The target is a VRR-NUC domain-containing protein from Paracoccaceae, possibly a single domain of it. The binding site is mostly helical, with adjoining strand and loop residues, and the binder is an antibody Fv. All structures and binding effects described here come from computation, and none has been measured.

Target sequence: MVTSDFKLTSTLEATVEDTVIAWAENNGWVHRFMSYRGRRGCPDSFFFGFGVIVMIEFKKPKKGLDRLQIEEHRRLEDAGLRPWVVSKAETGIEILRRMMK

Starting design: VH: DVQLQESGPSLVKPSQTLSLTCSVTGDSVSSRLWSWIRKFPGNRLEYMGYVSSSGRTYYNPSLKSRISITRDTSKNQYYLDLNSVTTEDTATYYCANLVKSYWGQGTLVTVSA VL: DIVLTQSPATLSVTPGNSVSLSCRASQSIKDYLHWYQQKSHESPRLLIKYASELLSGIPSRFSGSGSGTDFTLSINSVETEDFGMYFCQQNLSPSLTFGGGTKLEIK

Predicted complex (target, then binder):
């Protein structure tokens, strides 16, 4: 179970992303920044490990998903996948930790 | 079987750069995350940072202005550079992969005039 | 930084007896605590992840408990191969920190 964004400054968003990626890589996850070829709205970060793939969109405080991201998240959810939106490091870490079990 | 081996000088003068090499055999340096950890006299351990499989780095904030971790995939090695050392940087330095619990044997580096 | 305080600094035990080693965190780290063993002239070996998860290949006489700020490593019926240093390490903050260690030695 994951809670949504905690609105912070743009500087803190960069720190949150780096923190979660560092934690993930130190805990057995493979991280990749991802984009689609010729299509927009791809969740920015993919974490591979433990037989699963976790998609996380890191957002700056007070900044939500743009329209293309909202539509792509909906399509992924319709396909049975759950892209997460994360604005706090502890939230991202807890998402990944839960999937390790 | 995976082996890690630290190499470099055992004595470094204050204000110089401490440079160490970790040689990896039995695995590709580009396939995993590789870390540096040091143990001070008195047995205190400090995590220094890593270089990831994609070349991304993380540095302990206490060191980030002085530390650089790099790699050379063609030599299957990764490196530690620690700038502007003082006697407080005297420690045994380990290269490691914490996920798989692979560790080198450690190399003592003494910083003294 | 999250400070981990281990006690006692040295623990003397006769083989066959049981011991408990303490680790206290300066703030809650939930169950994000690992235990390592380091014998003389060896590198550290991971024993327990996330306070209580015993790694494969580690003898069942080792166990861990605790959450929040107070953690314990227990060794039931210590064997001669168990003597050495034991470190706790927090894995909540990416700035990983270790405790100062407990030396387990023969009485």
């Amino acid at each position: 179970m994951v809670t949504s964004d905690f609105k912070l400054t743009s500087t803190l968003e960069a720190t949150v992303e780096d923190t979660v990626i560092a934690w993930a890589e130190n805990n057995g996850w493979v991280h990749r920044f991802m984009s689609y070829r010729g299509r927009r709205g791809c969740p920015d970060s993919f974490f591979f490990g433990f037989g699963v793939i976790v998609m996380i969109e890191f957002k700056k405080p007070k900044k939500g998903l743009d329209r293309l991201q909202i539509e792509e998240h909906r399509r992924l959810e319709d396909a049975g996948l759950r892209p997460w939106v994360v604005s706090k490091a502890e939230t991202g870490i807890e998402i990944l930790r839960r999937m390790m079990k | 079987d995976v082996q890690l081996q630290e190499s470099g000088p055992s004595l470094v003068k204050p204000s110089q750069t401490l440079s160490l090499t970790c040689s990896v055999t039995g695995d590709s340096v580009s396939s995993r995350l590789w870390s540096w950890i040091r143990k001070f006299p008195g047995n205190r351990l400090e995590y220094m940072g890593y270089v990831s499989s994609s070349g991304r780095t993380y540095y302990n904030p206490s060191l980030k202005s002085r530390i650089s971790i790099t790699r050379d995939t063609s030599k299957n090695q990764y490196y530690l550079d620690l700038n502007s050392v003082t006697t407080e940087d005297t420690a045994t330095y380990y290269c490691a992969n914490l996920v798989k619990s692979y560790w080198g044997q450690g190399t003592l580096v003494t910083v003294s005039a | 930084d999250i400070v981990l305080t281990q006690s006692p600094a040295t623990l003397s035990v006769t083989p066959g007896n049981s011991v408990s080693l303490s680790c206290r965190a300066s703030q809650s780290i939930k169950d994000y605590l690992h235990w390592y063993q380091q014998k003389s002239h060896e590198s550290p070996r991971l024993l327990i992840k996330y306070a209580s998860e015993l790694l494969s290949g580690i003898p069942s006489r080792f166990s861990g408990s605790g959450s929040g700020t107070d953690f314990t490593l227990s060794i039931n019926s210590v064997e001669t191969e168990d003597f050495g240093m034991y470190f706790c390490q927090q894995n909540l903050s990416p700035s990983l920190t270790f405790g100062g260690g407990t030396k387990l030695e023969i009485k």

Residues are numbered sequentially along each chain rather than by an antibody scheme. Binder residues are marked HC (heavy chain) or LC (light chain); unmarked residues belong to the target. Each round is compared with the template, the best design so far.

Round 1 combines HC S53Q, LC K30S and LC S95H. In the template, HC S53 (CDR-H2) grazes R32, LC K30 (CDR-L1) forms a salt bridge with E94, and LC S95 (CDR-L3) has no stable contact. The changes are predicted to make little difference to binding, and the template is kept. HC Q53 packs against V30, LC S30 against F6, and LC H95 stays free. New contacts, including a salt bridge from HC K64 to E13, may offset the lost charge pair.

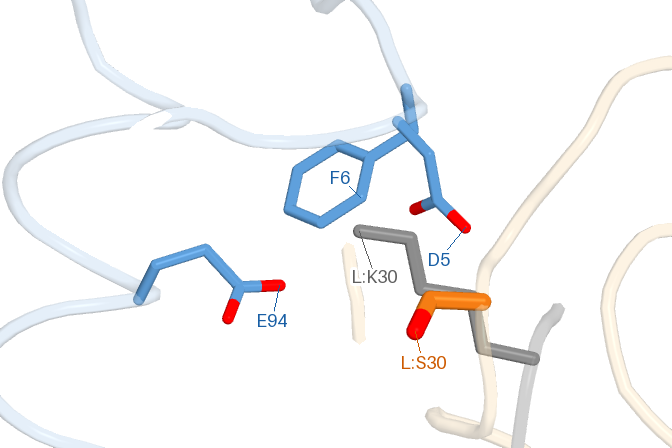
LC K30S near D5, F6 and E94, with the old side chain gray, the new one orange and target residues blue. Each close-up shows one of several predicted models, with close polar atoms joined by dashes; a bond that most other predictions lack is treated as absent in the text.

Round 2 introduces HC S53L, LC K30F and LC Y50T. The first two positions adjoin R32 and E94, while LC Y50 (CDR-L2) hydrogen-bonds to N27 and packs against R97 and M100. With these changes, affinity is expected to fall sharply. No reliable complex is modeled. Losing both a charge pair and a broad aromatic surface is a plausible cause.

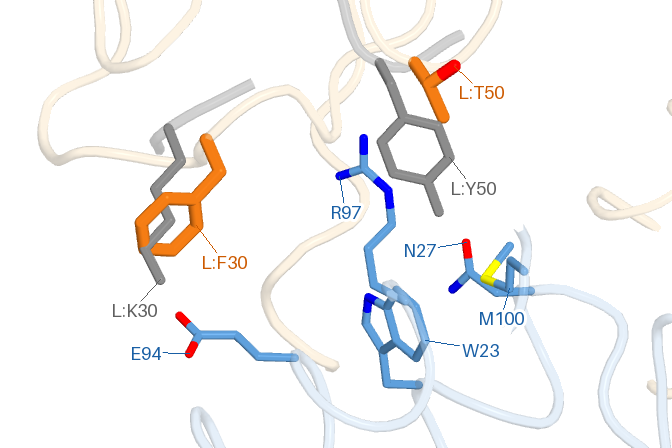
LC K30F and LC Y50T, overlaid on the template pose, with W23, N27, E94, R97 and M100.

Round 3 pairs HC Y58N, at a CDR-H2 position without stable contacts, with LC Y32D, which replaces a CDR-L1 ring lying against W23, I93 and R97. In this variant, the predicted interaction is greatly weakened, and its placement is uncertain. A short, charged aspartate likely suits this largely nonpolar patch poorly.

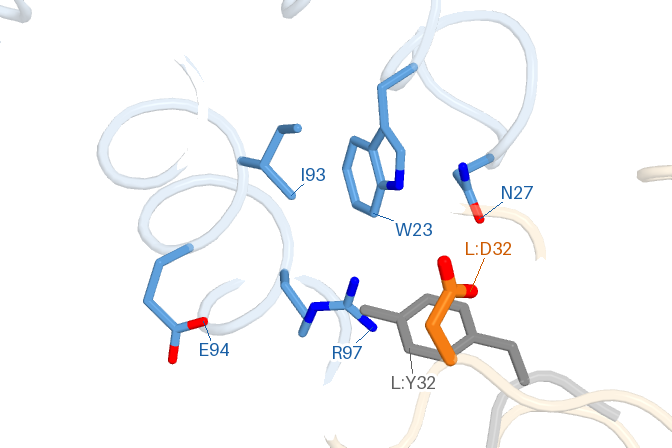
LC Y32D with W23, N27, I93, E94 and R97.

Round 4 makes HC S35K, HC V99R and LC P94S. HC S35 (CDR-H1) lies at the edge of N26, HC V99 (CDR-H3) packs against N26, N27 and G28, and LC P94 (CDR-L3) rests on T19. Modeling suggests that the changes loosen binding considerably, leaving no dependable pose. Long, charged side chains may be hard to accommodate around N26.

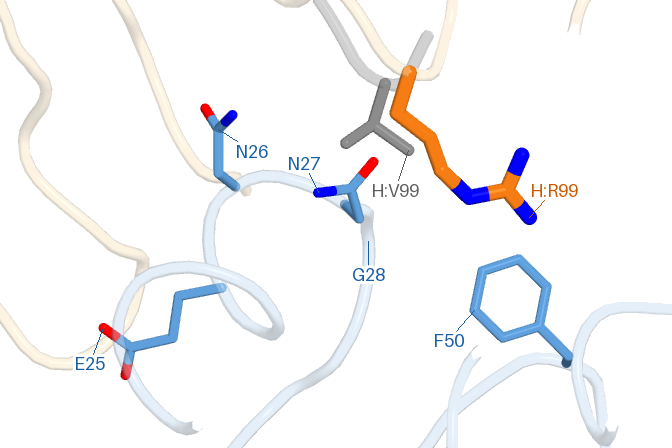
HC V99R with target residues E25, N26, N27, G28 and F50.

Round 5 combines HC L33A, shortening a CDR-H1 residue packed against E25, with LC K30R, at the salt bridge to E94. The pair is predicted to improve binding, and this variant becomes the template. HC A33 only brushes E25, while HC Y50 and HC S52 now pack against it, and HC Y50 gains a hydrogen bond to the A22 backbone. LC R30 keeps the bridge and adds packing on E94, although it nears the like-charged R98, and LC Y50 loses its bond to N27. The alanine may let CDR-H2 settle closer, but neither change is tested alone.

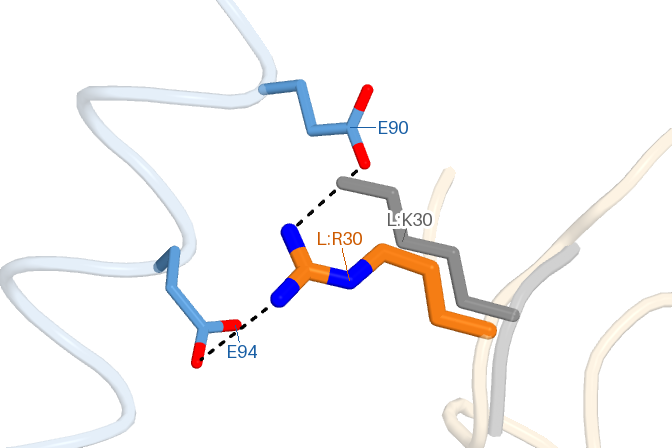
LC K30R with E90 and E94, the earlier binder overlaid on the new pose.

Round 6 introduces HC S53D, LC R30K and LC E53Q. HC S53 now skims V30, LC R30 pairs with E94, and LC E53 (CDR-L2) pairs with R97. With these changes, affinity is expected to increase, and all three are carried forward. HC D53 forms a salt bridge with R32, despite sitting near the acidic E25, whereas LC K30 and LC Q53 retain only marginal contacts. The new bridge and the removal of a positive charge near R98 may help, but with other bridges lost, the contacts do not fully explain the gain.

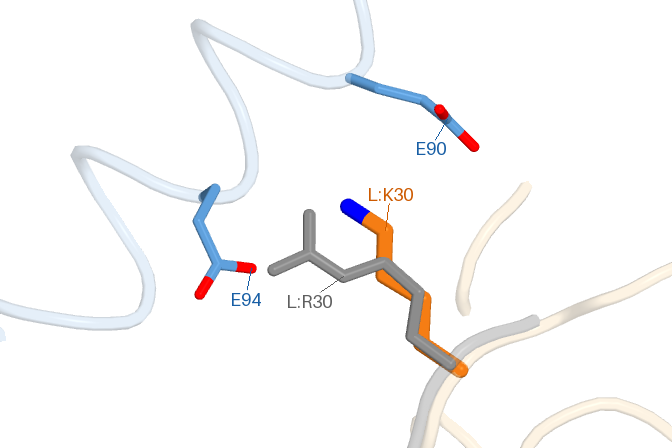
LC R30K with E90 and E94.

Round 7 makes HC A33V, HC Y50N and HC L98H. HC A33 lightly touches E25 and N26, and HC L98 (CDR-H3) lightly touches N26. HC Y50 (CDR-H2) packs against A22, E25 and N26, hydrogen-bonding to E25 and the A22 backbone. In this variant, the computed interaction is much weaker. HC V33 packs on E25, while HC N50 and HC H98 hydrogen-bond to N26. These bonds apparently cannot replace the tyrosine's coverage of the helix.

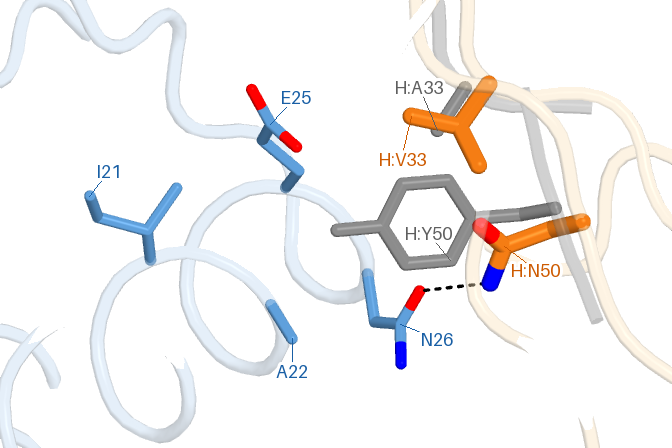
HC Y50N and HC A33V with I21, A22, E25 and N26.

Round 8 combines HC D53S, at the residue bridging to R32, with HC K100R and LC S95N, at CDR3 positions lacking stable contacts. The modeled complex suggests that these changes loosen binding. HC S53 only grazes V30, the other two remain unengaged, and HC S52 gains a hydrogen bond to E25. Losing the R32 bridge may be costly in this pose, where the serine finds no substitute partner.

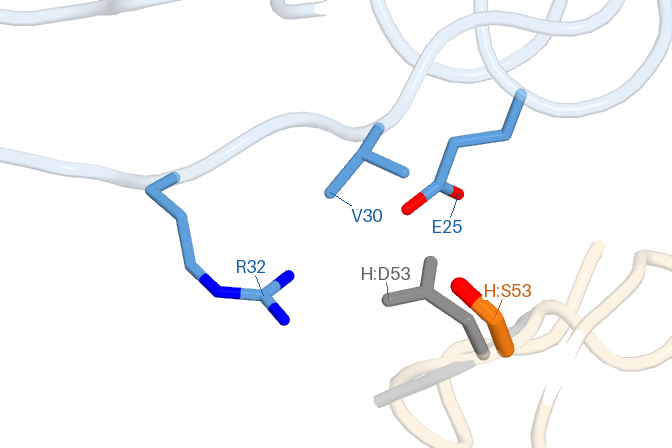
HC D53S with E25, V30 and R32.

Round 9 introduces HC Y50F, HC S54G and LC D31S. The HC Y50 hydroxyl is placed to bond with A22 and E25, HC S54 (CDR-H2) borders E25 and R32, and LC D31 (CDR-L1) forms a salt bridge with R97. The changes are predicted to impair binding severely. The pose shifts, and HC F50 keeps its packing without the hydrogen bonds, while HC G54 and LC S31 lose contact. A ring alone seems insufficient at HC 50, although the lost bridge may share the blame.

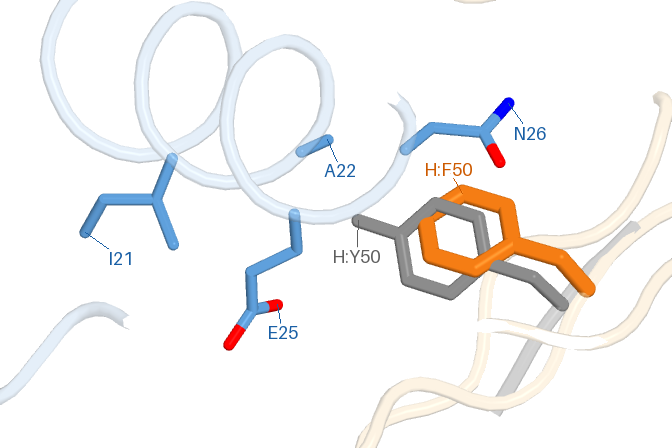
HC Y50F with I21, A22, E25 and N26.

Round 10 pairs LC K30R with LC Y32F. LC K30 brushes E90 and E94, and LC Y32 hydrogen-bonds to E94 while packing against W23, I93 and R97. With this pair, affinity is expected to decrease. LC R30 bridges to E90 and E94, and LC F32 keeps the packing, but the hydrogen bond disappears, as does LC P94 packing on W23. Since arginine was acceptable in round 5, the missing hydroxyl is the likelier cause.

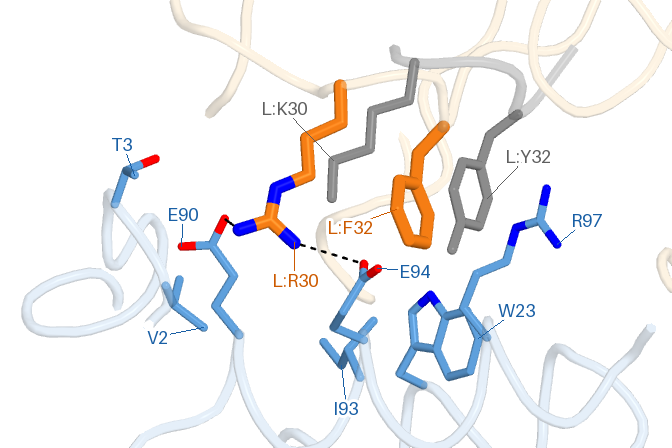
LC Y32F and LC K30R with W23, E90, I93, E94 and R97.

Round 11 makes HC Y50P, at the tyrosine spanning A22, E25 and N26, and LC L92G, at a CDR-L3 residue loosely touching W23, E90 and I93. In this variant, the predicted interaction is far weaker, and no credible complex emerges. Proline removes both ring and hydroxyl, and either change could disturb the local backbone.

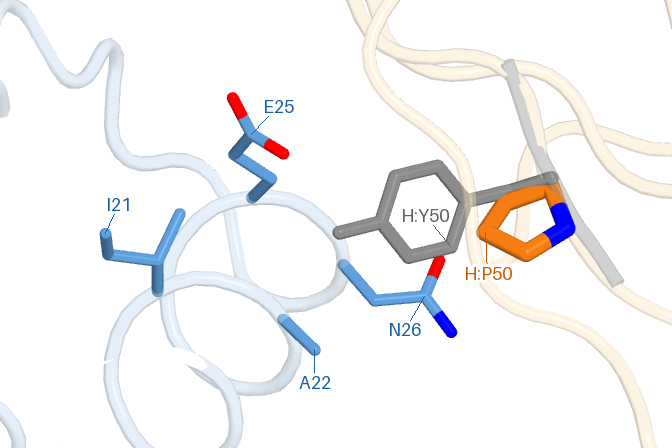
HC Y50P, overlaid on the template pose, with I21, A22, E25 and N26.

Round 12 combines HC D53M, at the R32 bridge, with LC Y32F, at the hydrogen bond to E94. The modeled complex suggests that the pair loosens binding markedly. HC M53 packs on E25 and LC F32 retains its packing, but both polar links are gone. The pose shifts: HC S52 and HC S54 bond to E25 in place of HC Y50, and the framework residue HC Y47 loses its bond to N26. Weakening both flanks of the site may unseat its center.

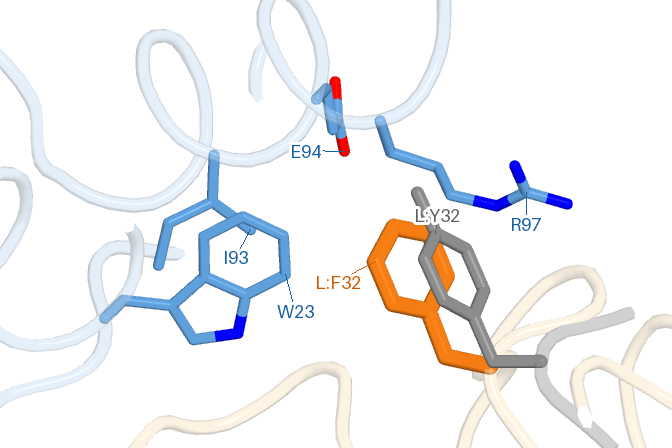
LC Y32F with W23, I93, E94 and R97.

Round 13 introduces HC S54A, LC N91H and LC P94F. HC S54 borders E25 and R32, LC N91 (CDR-L3) hydrogen-bonds to N27 and, through its backbone, to W23, and LC P94 packs against T19, A22 and W23. The changes are predicted to impair binding substantially. HC A54 grazes R32, LC H91 bonds to W23 but not N27, and LC F94 packs only on A22. HC Y47 and HC Y50 also lose hydrogen bonds, suggesting that the bulkier side chains displace the helix.

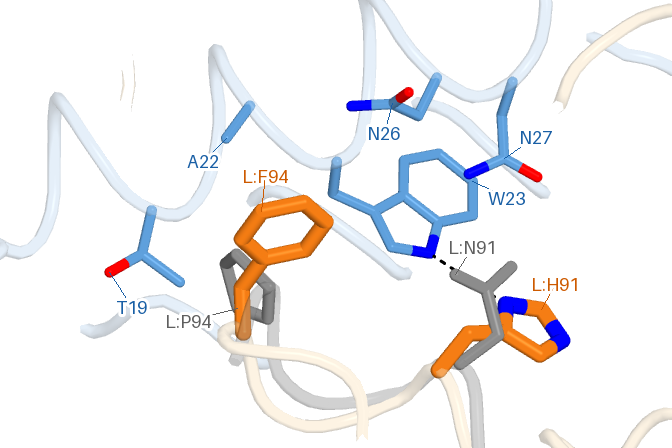
LC P94F and LC N91H with T19, A22, W23, N26 and N27, the earlier binder overlaid on the new pose.

Round 14 makes HC L98F, beside N26, together with LC Y32N and LC Y50S. Both tyrosines pack against R97, and LC Y32 also engages W23, I93 and E94. With these changes, affinity is expected to drop steeply. No pose can be assigned reliably, perhaps because small polar residues leave W23 and the R97 side chain uncovered.

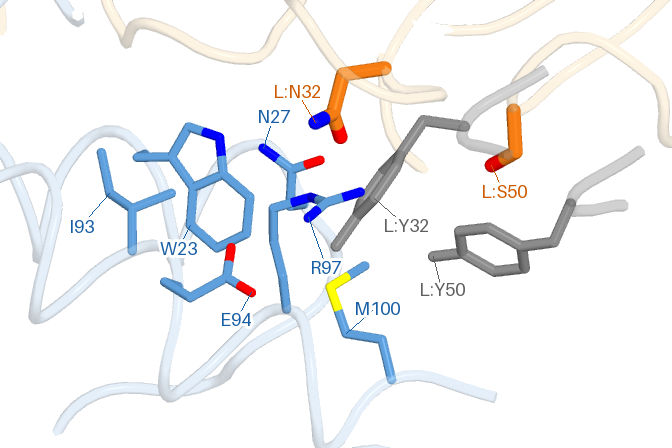
LC Y32N and LC Y50S with W23, N27, I93, E94, R97 and M100.

Round 15 combines HC S35I, HC S54A and LC D31N. HC S35 grazes N26, HC S54 grazes E25 and R32, and LC D31 pairs with R97. In this variant, the predicted interaction is weakened. HC I35 and HC A54 remain peripheral, neutral LC N31 leaves R97, and HC Y50 loses its bond to the A22 backbone, as it did alongside HC S54A in round 13. Either lost interaction could account for the decline.

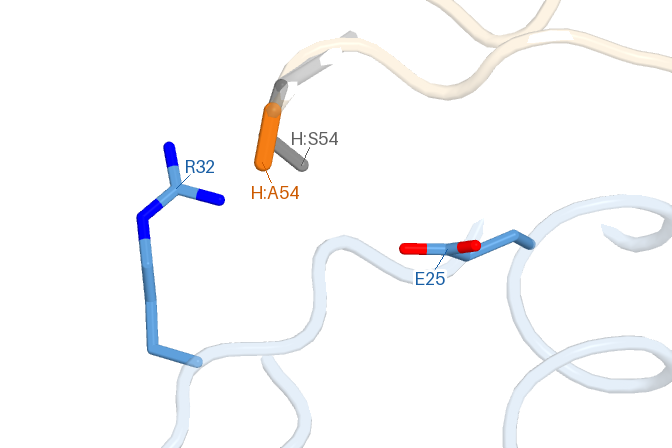
HC S54A with E25 and R32.

Round 16 introduces HC D53S, LC K30R and LC L92Y. HC D53 bridges to R32 close to E25, LC K30 brushes E90 and E94, and LC L92 loosely touches W23, E90 and I93. The modeled complex suggests that these changes tighten binding, and they are adopted. In a shifted pose, HC S53 hydrogen-bonds to E25, and LC R30 bridges to E94 while nearing the like-charged R97. LC Y92 packs against and hydrogen-bonds to R97, with backbone-mediated bonds to W23 and R97. Because the other two changes appeared in unfavorable rounds, the tyrosine is the likeliest contributor, though it is not isolated.

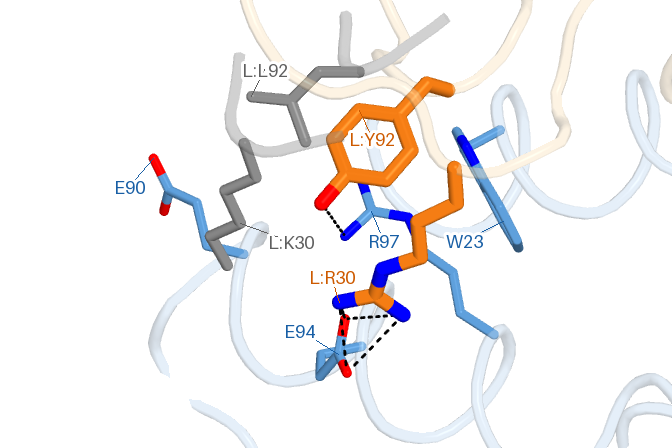
LC L92Y and LC K30R with W23, E90, E94 and R97.

The round 16 design is the best overall, with a confidently modeled interface and much stronger predicted binding than the start. It differs from the start by HC L33A, LC K30R, LC E53Q and LC L92Y.

Final design: VH: DVQLQESGPSLVKPSQTLSLTCSVTGDSVSSRAWSWIRKFPGNRLEYMGYVSSSGRTYYNPSLKSRISITRDTSKNQYYLDLNSVTTEDTATYYCANLVKSYWGQGTLVTVSA VL: DIVLTQSPATLSVTPGNSVSLSCRASQSIRDYLHWYQQKSHESPRLLIKYASQLLSGIPSRFSGSGSGTDFTLSINSVETEDFGMYFCQQNYSPSLTFGGGTKLEIK

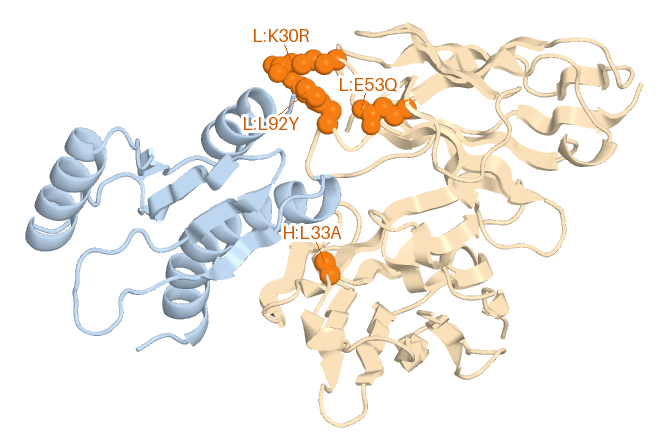
The final complex, with the target pale blue, the binder pale orange and side chains that differ from the start as orange spheres.

The predictions favor tyrosines that both pack and hydrogen-bond. HC Y50 covers A22 and E25, supported by HC Y47 at N26, while LC Y32, LC Y50 and LC Y92 together engage W23, N27, R97 and M100. Between them, the models prefer compact residues: alanine at HC 33, valine at HC 99, asparagine at LC 91 and proline at LC 94. At the edges, HC R56 pairs with E17 and D18, and LC R30 with E94, although the value of charge at LC 30 and HC 53 seems to depend on context. HC 53 fares best with a small polar side chain. The predictions, all drawn from combined changes, disfavor replacing HC Y50 or LC Y32 (even with phenylalanine), shrinking LC Y50, crowding N26 and N27 with bulky or charged groups, and neutralizing LC D31 while it pairs with R97.